The target is a DUF721 domain-containing protein from Gammaproteobacteria.

Target sequence: MSIIRLDKLLKSPSSSRLEEIIQRARRHQDLTELIKSSLDKDLAEAVVSVSVQKDELVVVASSSAWAARLRFEADSLLRAARAQIADVARCQVRVARQGPGD

Starting nanobody, numbered sequentially along the chain: QVQLQESGGGLVQAGGSLRLSCVASGRTDGLYEFVWFRQAPGKERKFVAAIDDVATPYAESVKGRFTISRDNAKNTVHLQMNSLKPEDTAVYYCHSFDEVTERQYWGKGTQVTVSS

Structure prediction before any mutation:
Amino acid sequence: MSIIRLDKLLKSPSSSRLEEIIQRARRHQDLTELIKSSLDKDLAEAVVSVSVQKDELVVVASSSAWAARLRFEADSLLRAARAQIADVARCQVRVARQGPGD
Amino acid sequence: QVQLQESGGGLVQAGGSLRLSCVASGRTDGLYEFVWFRQAPGKERKFVAAIDDVATPYAESVKGRFTISRDNAKNTVHLQMNSLKPEDTAVYYCHSFDEVTERQYWGKGTQVTVSS
Repeated sequence: MSIIRLDKLLKSPSSSRLEEIIQRARRHQDLTELIKSSLDKDLAEAVVSVSVQKDELVVVASSSAWAARLRFEADSLLRAARAQIADVARCQVRVARQGPGD
Repeated sequence: QVQLQESGGGLVQAGGSLRLSCVASGRTDGLYEFVWFRQAPGKERKFVAAIDDVATPYAESVKGRFTISRDNAKNTVHLQMNSLKPEDTAVYYCHSFDEVTERQYWGKGTQVTVSS
């Protein structure tokens, strides 16, 4: 069973909102895989997710030390992302949240 | 406020070893990661190694030769540098970034000179 039946959802007035959610999720998955494939194995494993917010590439790292390492790769990350999204201008690296602090 | 103080630099022959230390003082309980950077004369500051509770990433040029470690009881981070090359000549800086307050803390640096 597929997750979503798009042809059925597109026929209703409320389906445009669900379609937007699905397309956003797909873009994040596609972009994350693209970025990870451009990196060495250790760096790729440190990337939790990648997204674009406005014109900013947001890379989420698995730890603060890996975030520091990935920030050194900002130009390479931007070049890889532009293969899919030409308008990306800046790169930000964040650390993954792990639930309640401490 | 936080102060970082590096030590352990010096002059060494190629193939030799040095151990750098970075001592953190002040309100250090909010510091989750430490980074070593280096800057050769006339060049940009470059990443060397980092450490937090889960990982120790290295720059490709130093993997296998440098080891970063941390002694939380002494608020000290170390960089063990083995098989040193003239290309390793630089001022080495200790850095920490507080993600909540967005403040950066830098040491004053320690000079490492590797002669051929």

All structures and binding effects described here come from computation, and none has been measured.

The first candidate is E33A, with which the binder is predicted to hold the target far more firmly. In CDR1, Glu33 packs on the target's Ser64, whereas Ala33 reaches both Ser64 and Ala65. Elsewhere, the binder's Phe97 gains contact with target Arg71, while its Phe47 leaves Ala68 and its Asp52 loses a hydrogen bond to Ser64. A small, uncharged side chain probably fits against this helix better than a long acid with no salt-bridge partner. E33A is carried forward as the current lead.

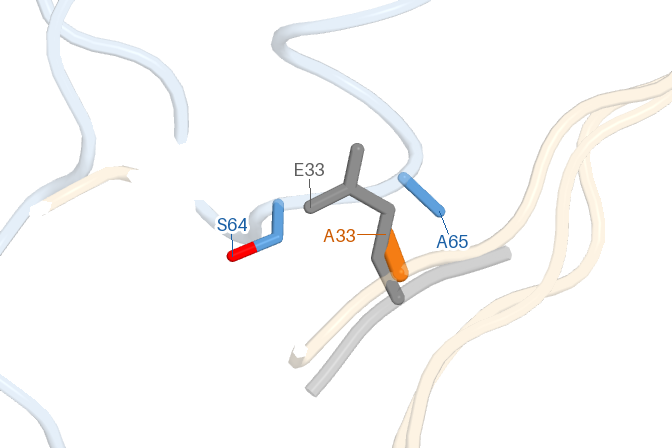
E33A beside target Ser64 and Ala65, with the old side chain gray, the new one orange and target residues blue. Throughout, dashed lines are the polar contacts of just the one model drawn; a bond that most other predictions lack is treated as absent in the text.

Once E99H is considered, binding is expected to fall sharply relative to the current lead. Glu99, in CDR3, forms a salt bridge with the target's Arg71 and packs on its Val95. His99 only grazes these residues and Ser64, and a new contact between binder Arg45 and target Phe72 does not compensate. The mostly neutral ring may take up space without offering a useful interaction.

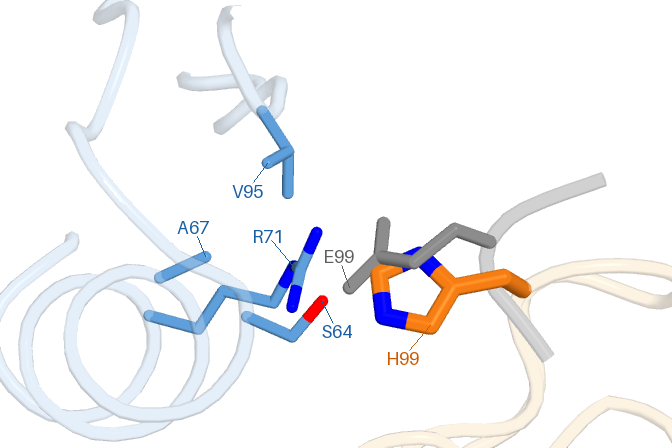
E99H with target Ser64, Ala67, Arg71 and Val95.

Predicted binding after E99Q is much worse than that of the current lead. Glutamine keeps the shape of glutamate without its charge, and it trades the Arg71 salt bridge and Val95 packing for a hydrogen bond to the target's Ser64. A side chain this long may need the charge pairing to justify its place.

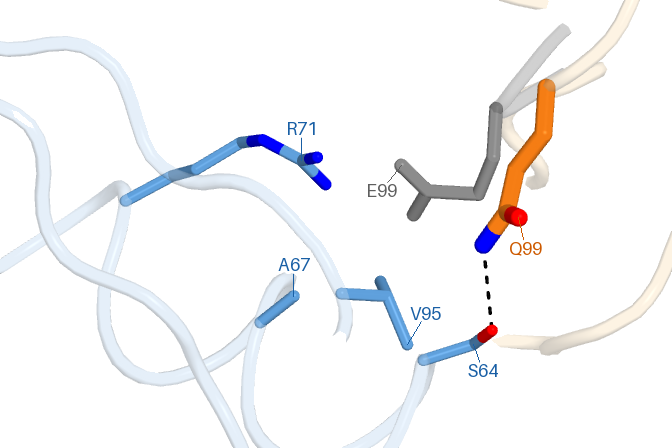
E99Q with target Ser64, Ala67, Arg71 and Val95.

With F97R, the modelled binder holds the target more firmly. Phe97 in CDR3 packs on the target's Arg71, and the binder's new Arg97 does the same while bringing like charges close together. Arginines can stack their flat guanidinium groups despite repulsion, but the contacts alone do not explain the gain. F97R joins E33A in the current lead.

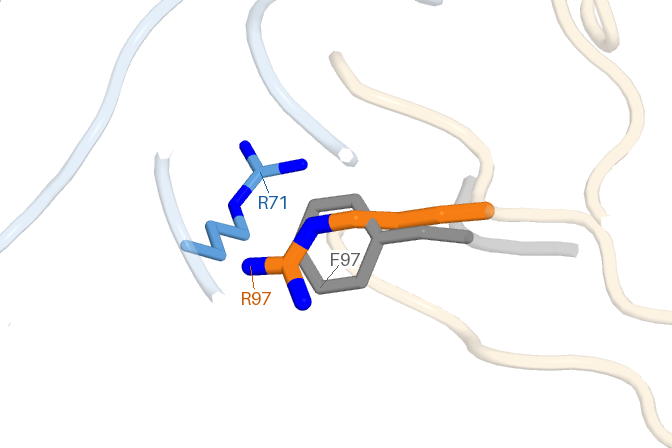
F97R beside target Arg71.

For A55I, binding is expected to drop steeply. Alanine and isoleucine at this CDR2 position both pack on the target's Trp66, but other packing disappears: binder Phe47 leaves Phe72, Pro57 leaves Arg69 and Glu99 leaves Val95. The binder's Glu60 also comes near the like-charged target Asp42. The bulkier, branched side chain seems to shift the binder out of its close fit.

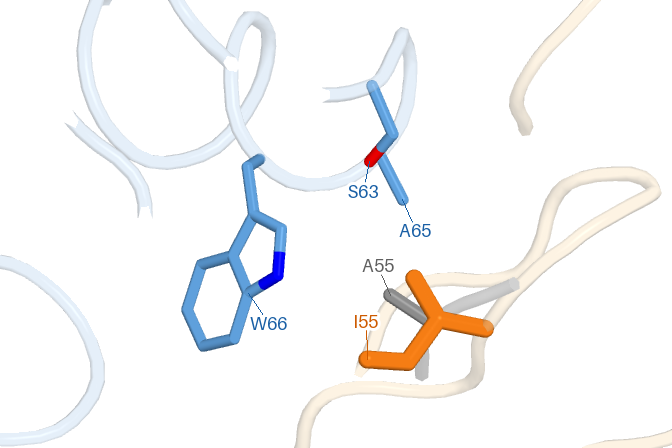
A55I with target Ser63, Ala65 and Trp66.

Computed binding after D52R is far worse than that of the current lead. Asp52, in CDR2, hydrogen-bonds to the target's Ser63 and to the backbone of Ser64 and Ala65, and it packs on Ala65. With arginine, no reliable binding arrangement emerges. Aspartate is well suited to accept hydrogen bonds from the exposed amides at the start of a helix, a role that a long, positive donor is unlikely to fill.

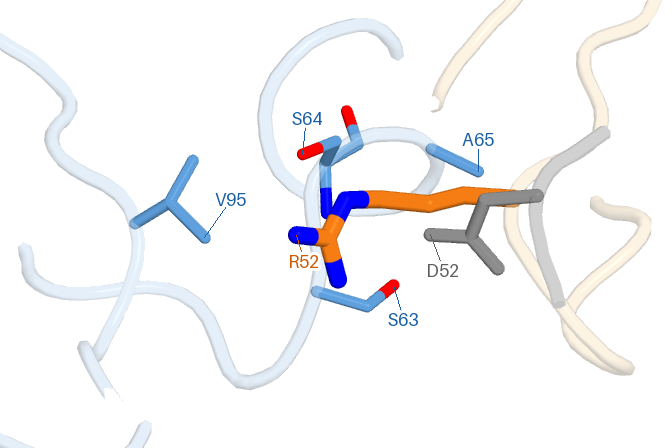
D52R laid onto the earlier design's pose, with target Ser63, Ser64, Ala65 and Val95.

With P57F, the binder is predicted to grip the target much less firmly. Pro57 in CDR2 nestles against the target's Ala65, Trp66 and Arg69, while the phenylalanine variant cannot be placed on the target with confidence. The large ring may not fit, and losing proline's rigidity could also loosen the loop.

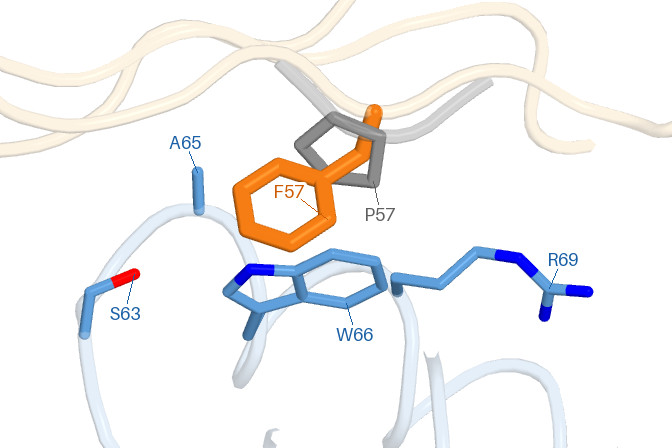
P57F laid onto the earlier design's pose, with target Ser63, Ala65, Trp66 and Arg69.

Once R97Y is in place, binding is expected to decrease. Tyrosine keeps the packing on the target's Arg71 and removes the like-charge pairing. That looks favorable on paper, so the contacts leave the decline unexplained. The binder retains Arg97.

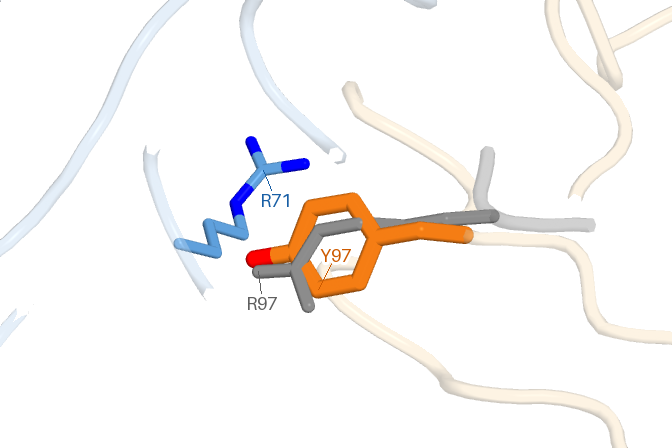
R97Y beside target Arg71.

Predicted binding after E99A is on par with that of the current lead. Ala99 makes no lasting contact with the target, giving up the Arg71 salt bridge and Val95 packing. However, binder Tyr32 now packs on target Ser64 and Val95, and the backbone of binder Ala33 hydrogen-bonds to Ser64. The salt bridge therefore looks dispensable if a small residue lets CDR1 settle closer, a compensation not seen with histidine or glutamine. The current lead keeps Glu99.

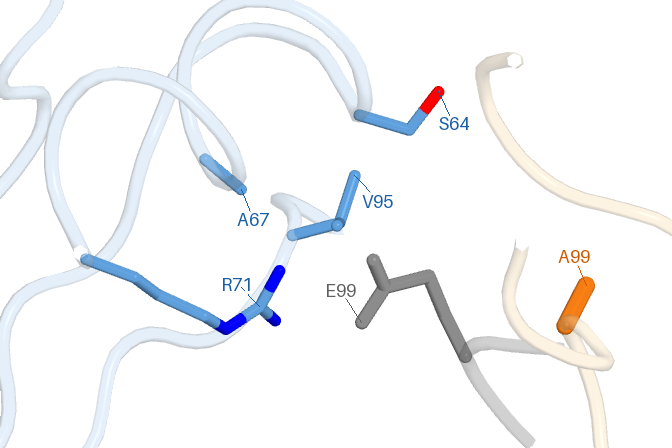
E99A with target Ser64, Ala67, Arg71 and Val95.

With D52V, the modelled hold on the target is far weaker, and the binder finds no dependable position. Valine is close to aspartate in size, but its side chain cannot hydrogen-bond to the target's Ser63 or to the backbone of Ser64 and Ala65. Compactness alone appears insufficient here.

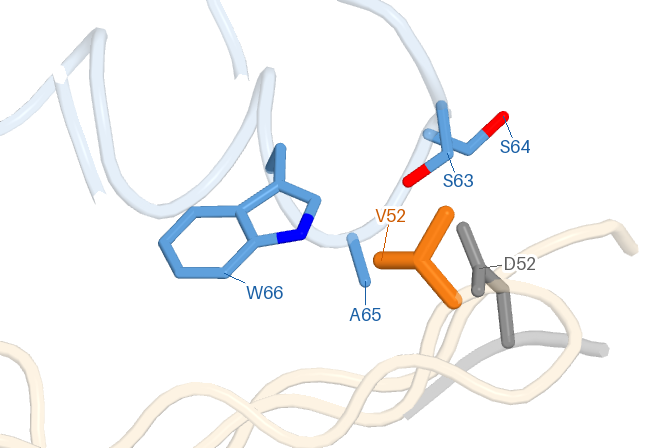
D52V laid onto the earlier design's pose, with target Ser63, Ser64, Ala65 and Trp66.

For E102N, binding is expected to stay level with the current lead. Glu102 in CDR3 only brushes the target's Gln92, and Asn102 has no persistent partner. This peripheral position seems to contribute little, and the replacement is not kept.

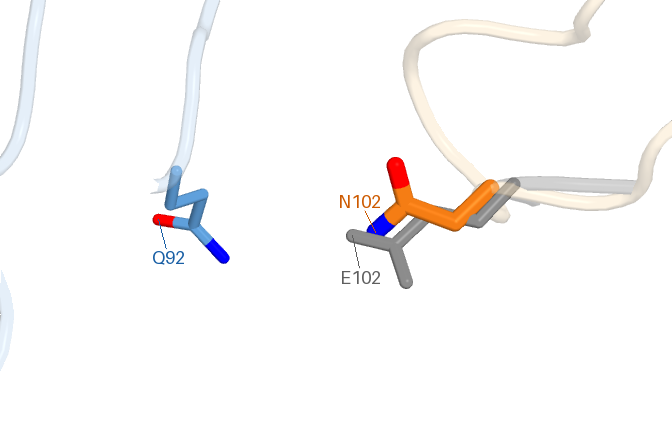
E102N beside target Gln92.

Computed binding after A55E is much worse than that of the current lead. Glu55 hydrogen-bonds to the target's Trp66, where alanine packed against it. Binder Asp52 gains a hydrogen bond to Ser64 but loses the one to Ser63, while Ala33 leaves target Ala65 and Pro57 leaves Arg69. Both a polar and a nonpolar enlargement disturb contacts elsewhere, which suggests that position 55 has little room.

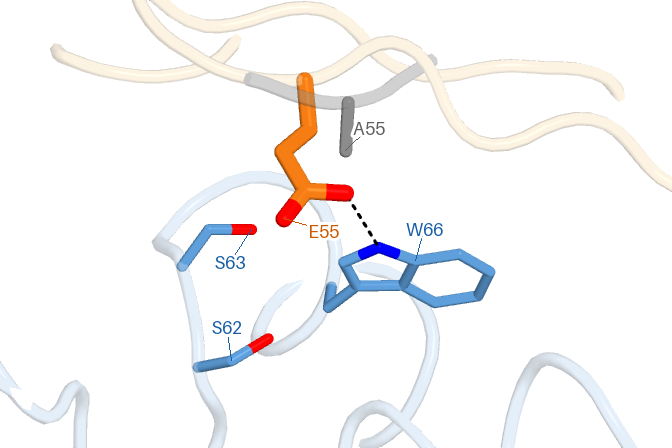
A55E with target Ser62, Ser63 and Trp66.

With V35A, the binder is predicted to hold the target less firmly. Val35 in CDR1 lightly touches the target's Ala68, and alanine loses even that. So small a contact hardly accounts for the decline, and valine may also support the neighboring binder residues.

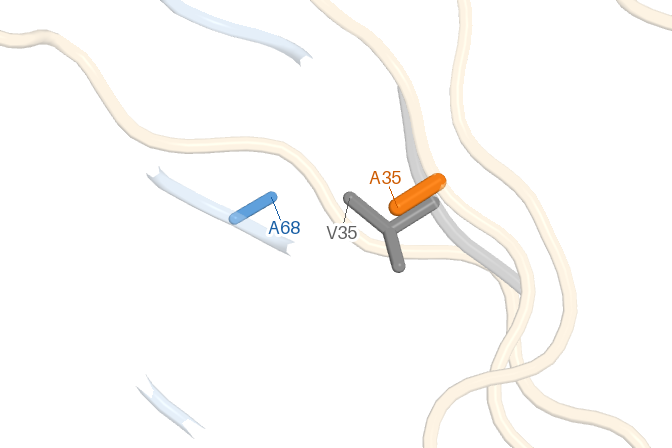
V35A beside target Ala68.

Once R97W is considered, binding is expected to weaken relative to the current lead. Tryptophan packs on the target's Arg71 without arginine's like charge, but binder Ala33 loses contact with target Ala65. Phenylalanine, tyrosine and tryptophan all trail arginine here, perhaps because a flexible, well-solvated side chain suits the spot better than a rigid ring.

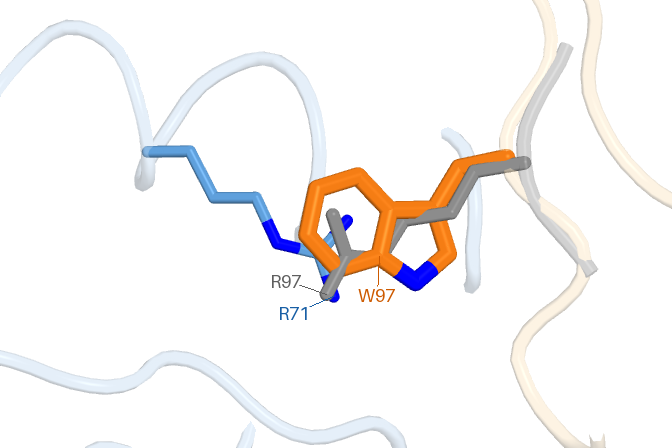
R97W beside target Arg71.

Predicted binding after A50M is far worse than that of the current lead. Ala50 in CDR2 packs directly on the target's Ala65, and with methionine no convincing complex is obtained. The close approach of these alanines probably leaves no space for a longer side chain.

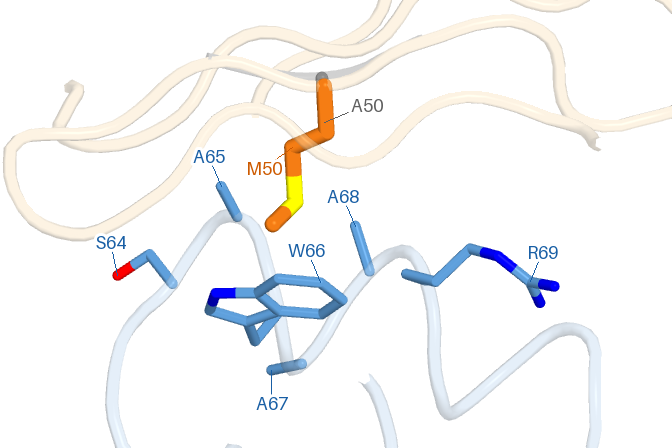
A50M laid onto the earlier design's pose, with target Ser64 through Arg69.

With I51V, the modelled binder holds the target about as firmly as before. Both residues at this CDR2 position make only glancing contact with the target's Ala65, so trimming a methyl group seems to change little. Ile51 stays.

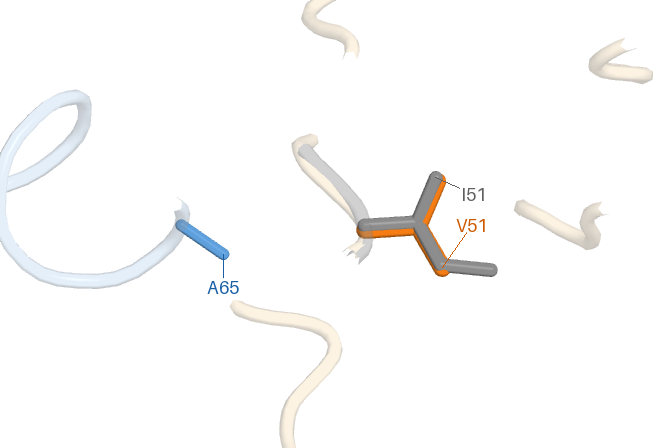
I51V beside target Ala65.

For D52L, binding is expected to decrease greatly, and the binder's placement becomes uncertain. Leucine branches at the same point as aspartate but has methyl groups in place of oxygens. Together with arginine and valine, it points to a need for hydrogen-bond acceptors facing the target's Ser63, Ser64 and Ala65.

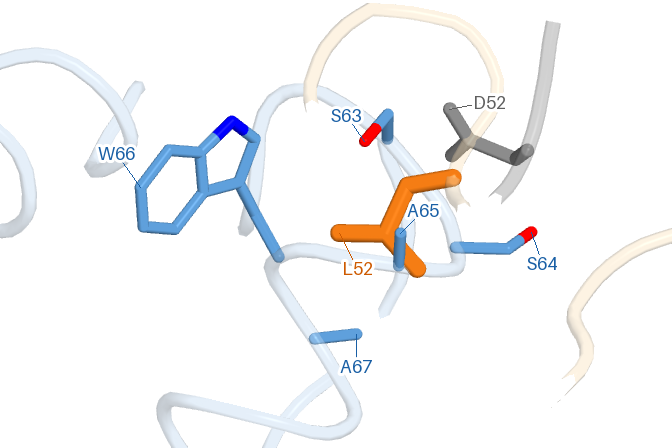
D52L laid onto the earlier design's pose, with target Ser63 through Ala67.

Predicted binding after Y32E is better than that of the current lead. Tyr32 in CDR1 only skims the target's Ser64. Glu32 packs on it and forms a salt bridge with the target's own Arg97, a loop residue, while binder Asp52 regains its hydrogen bond to Ser64. The acid probably helps because it finds a positive partner, which Glu33 lacked. The replacement is carried forward.

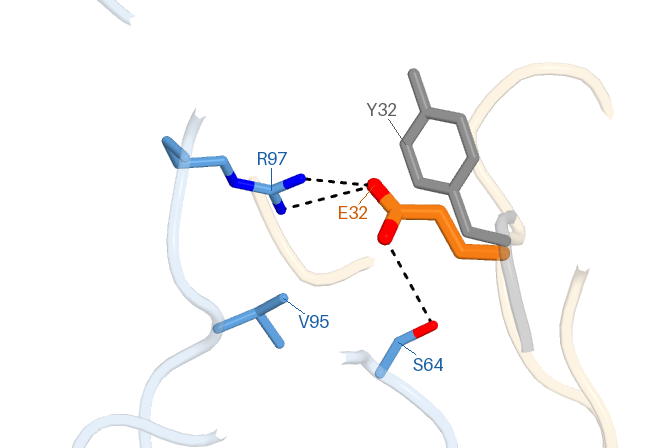
Y32E with target Ser64, Val95 and Arg97.

The best design overall is Y32E+E33A+F97R. It has a confidently modelled interface and is predicted to bind far better than the starting nanobody.

Final sequence: QVQLQESGGGLVQAGGSLRLSCVASGRTDGLEAFVWFRQAPGKERKFVAAIDDVATPYAESVKGRFTISRDNAKNTVHLQMNSLKPEDTAVYYCHSRDEVTERQYWGKGTQVTVSS

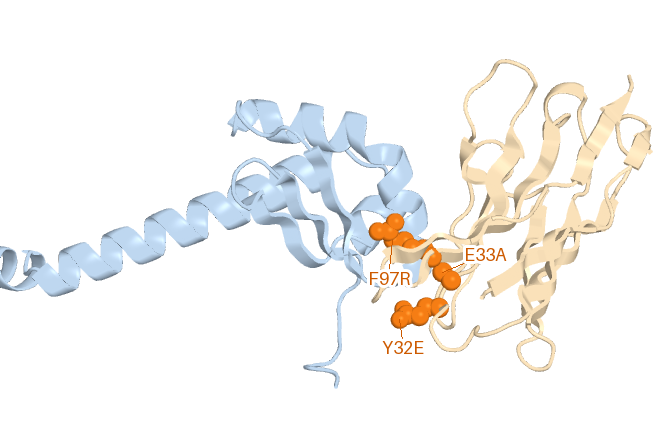
The whole final complex, with the target pale blue, the binder pale orange and the side chains that differ from the start as orange spheres.

The predictions favor a binder that fits closely around the start of the target helix, from Ser63 to Arg69. Binder Asp52 supplies the central hydrogen bonds, and compact residues at binder positions 33, 50, 55 and 57 (alanine, or proline at 57) cover Ser64, Ala65, Trp66 and Arg69. Framework Phe47 packs on target Ala68, Arg69 and Phe72, and framework Lys63 pairs with target Asp42, though neither was varied.

Around this core, the predictions favor glutamate at binder position 32 to meet the target's Arg97, arginine at binder position 97 against the target's Arg71, and valine over alanine at 35. Position 99 does about equally well with a salt-bridging glutamate or a small alanine, and positions 51 and 102 tolerate the mild replacements tried. The choices to avoid are added bulk at 50, 55 or 57, a nonpolar or positive residue at 52, glutamate at 33, aromatic rings at 97, and histidine or glutamine at 99.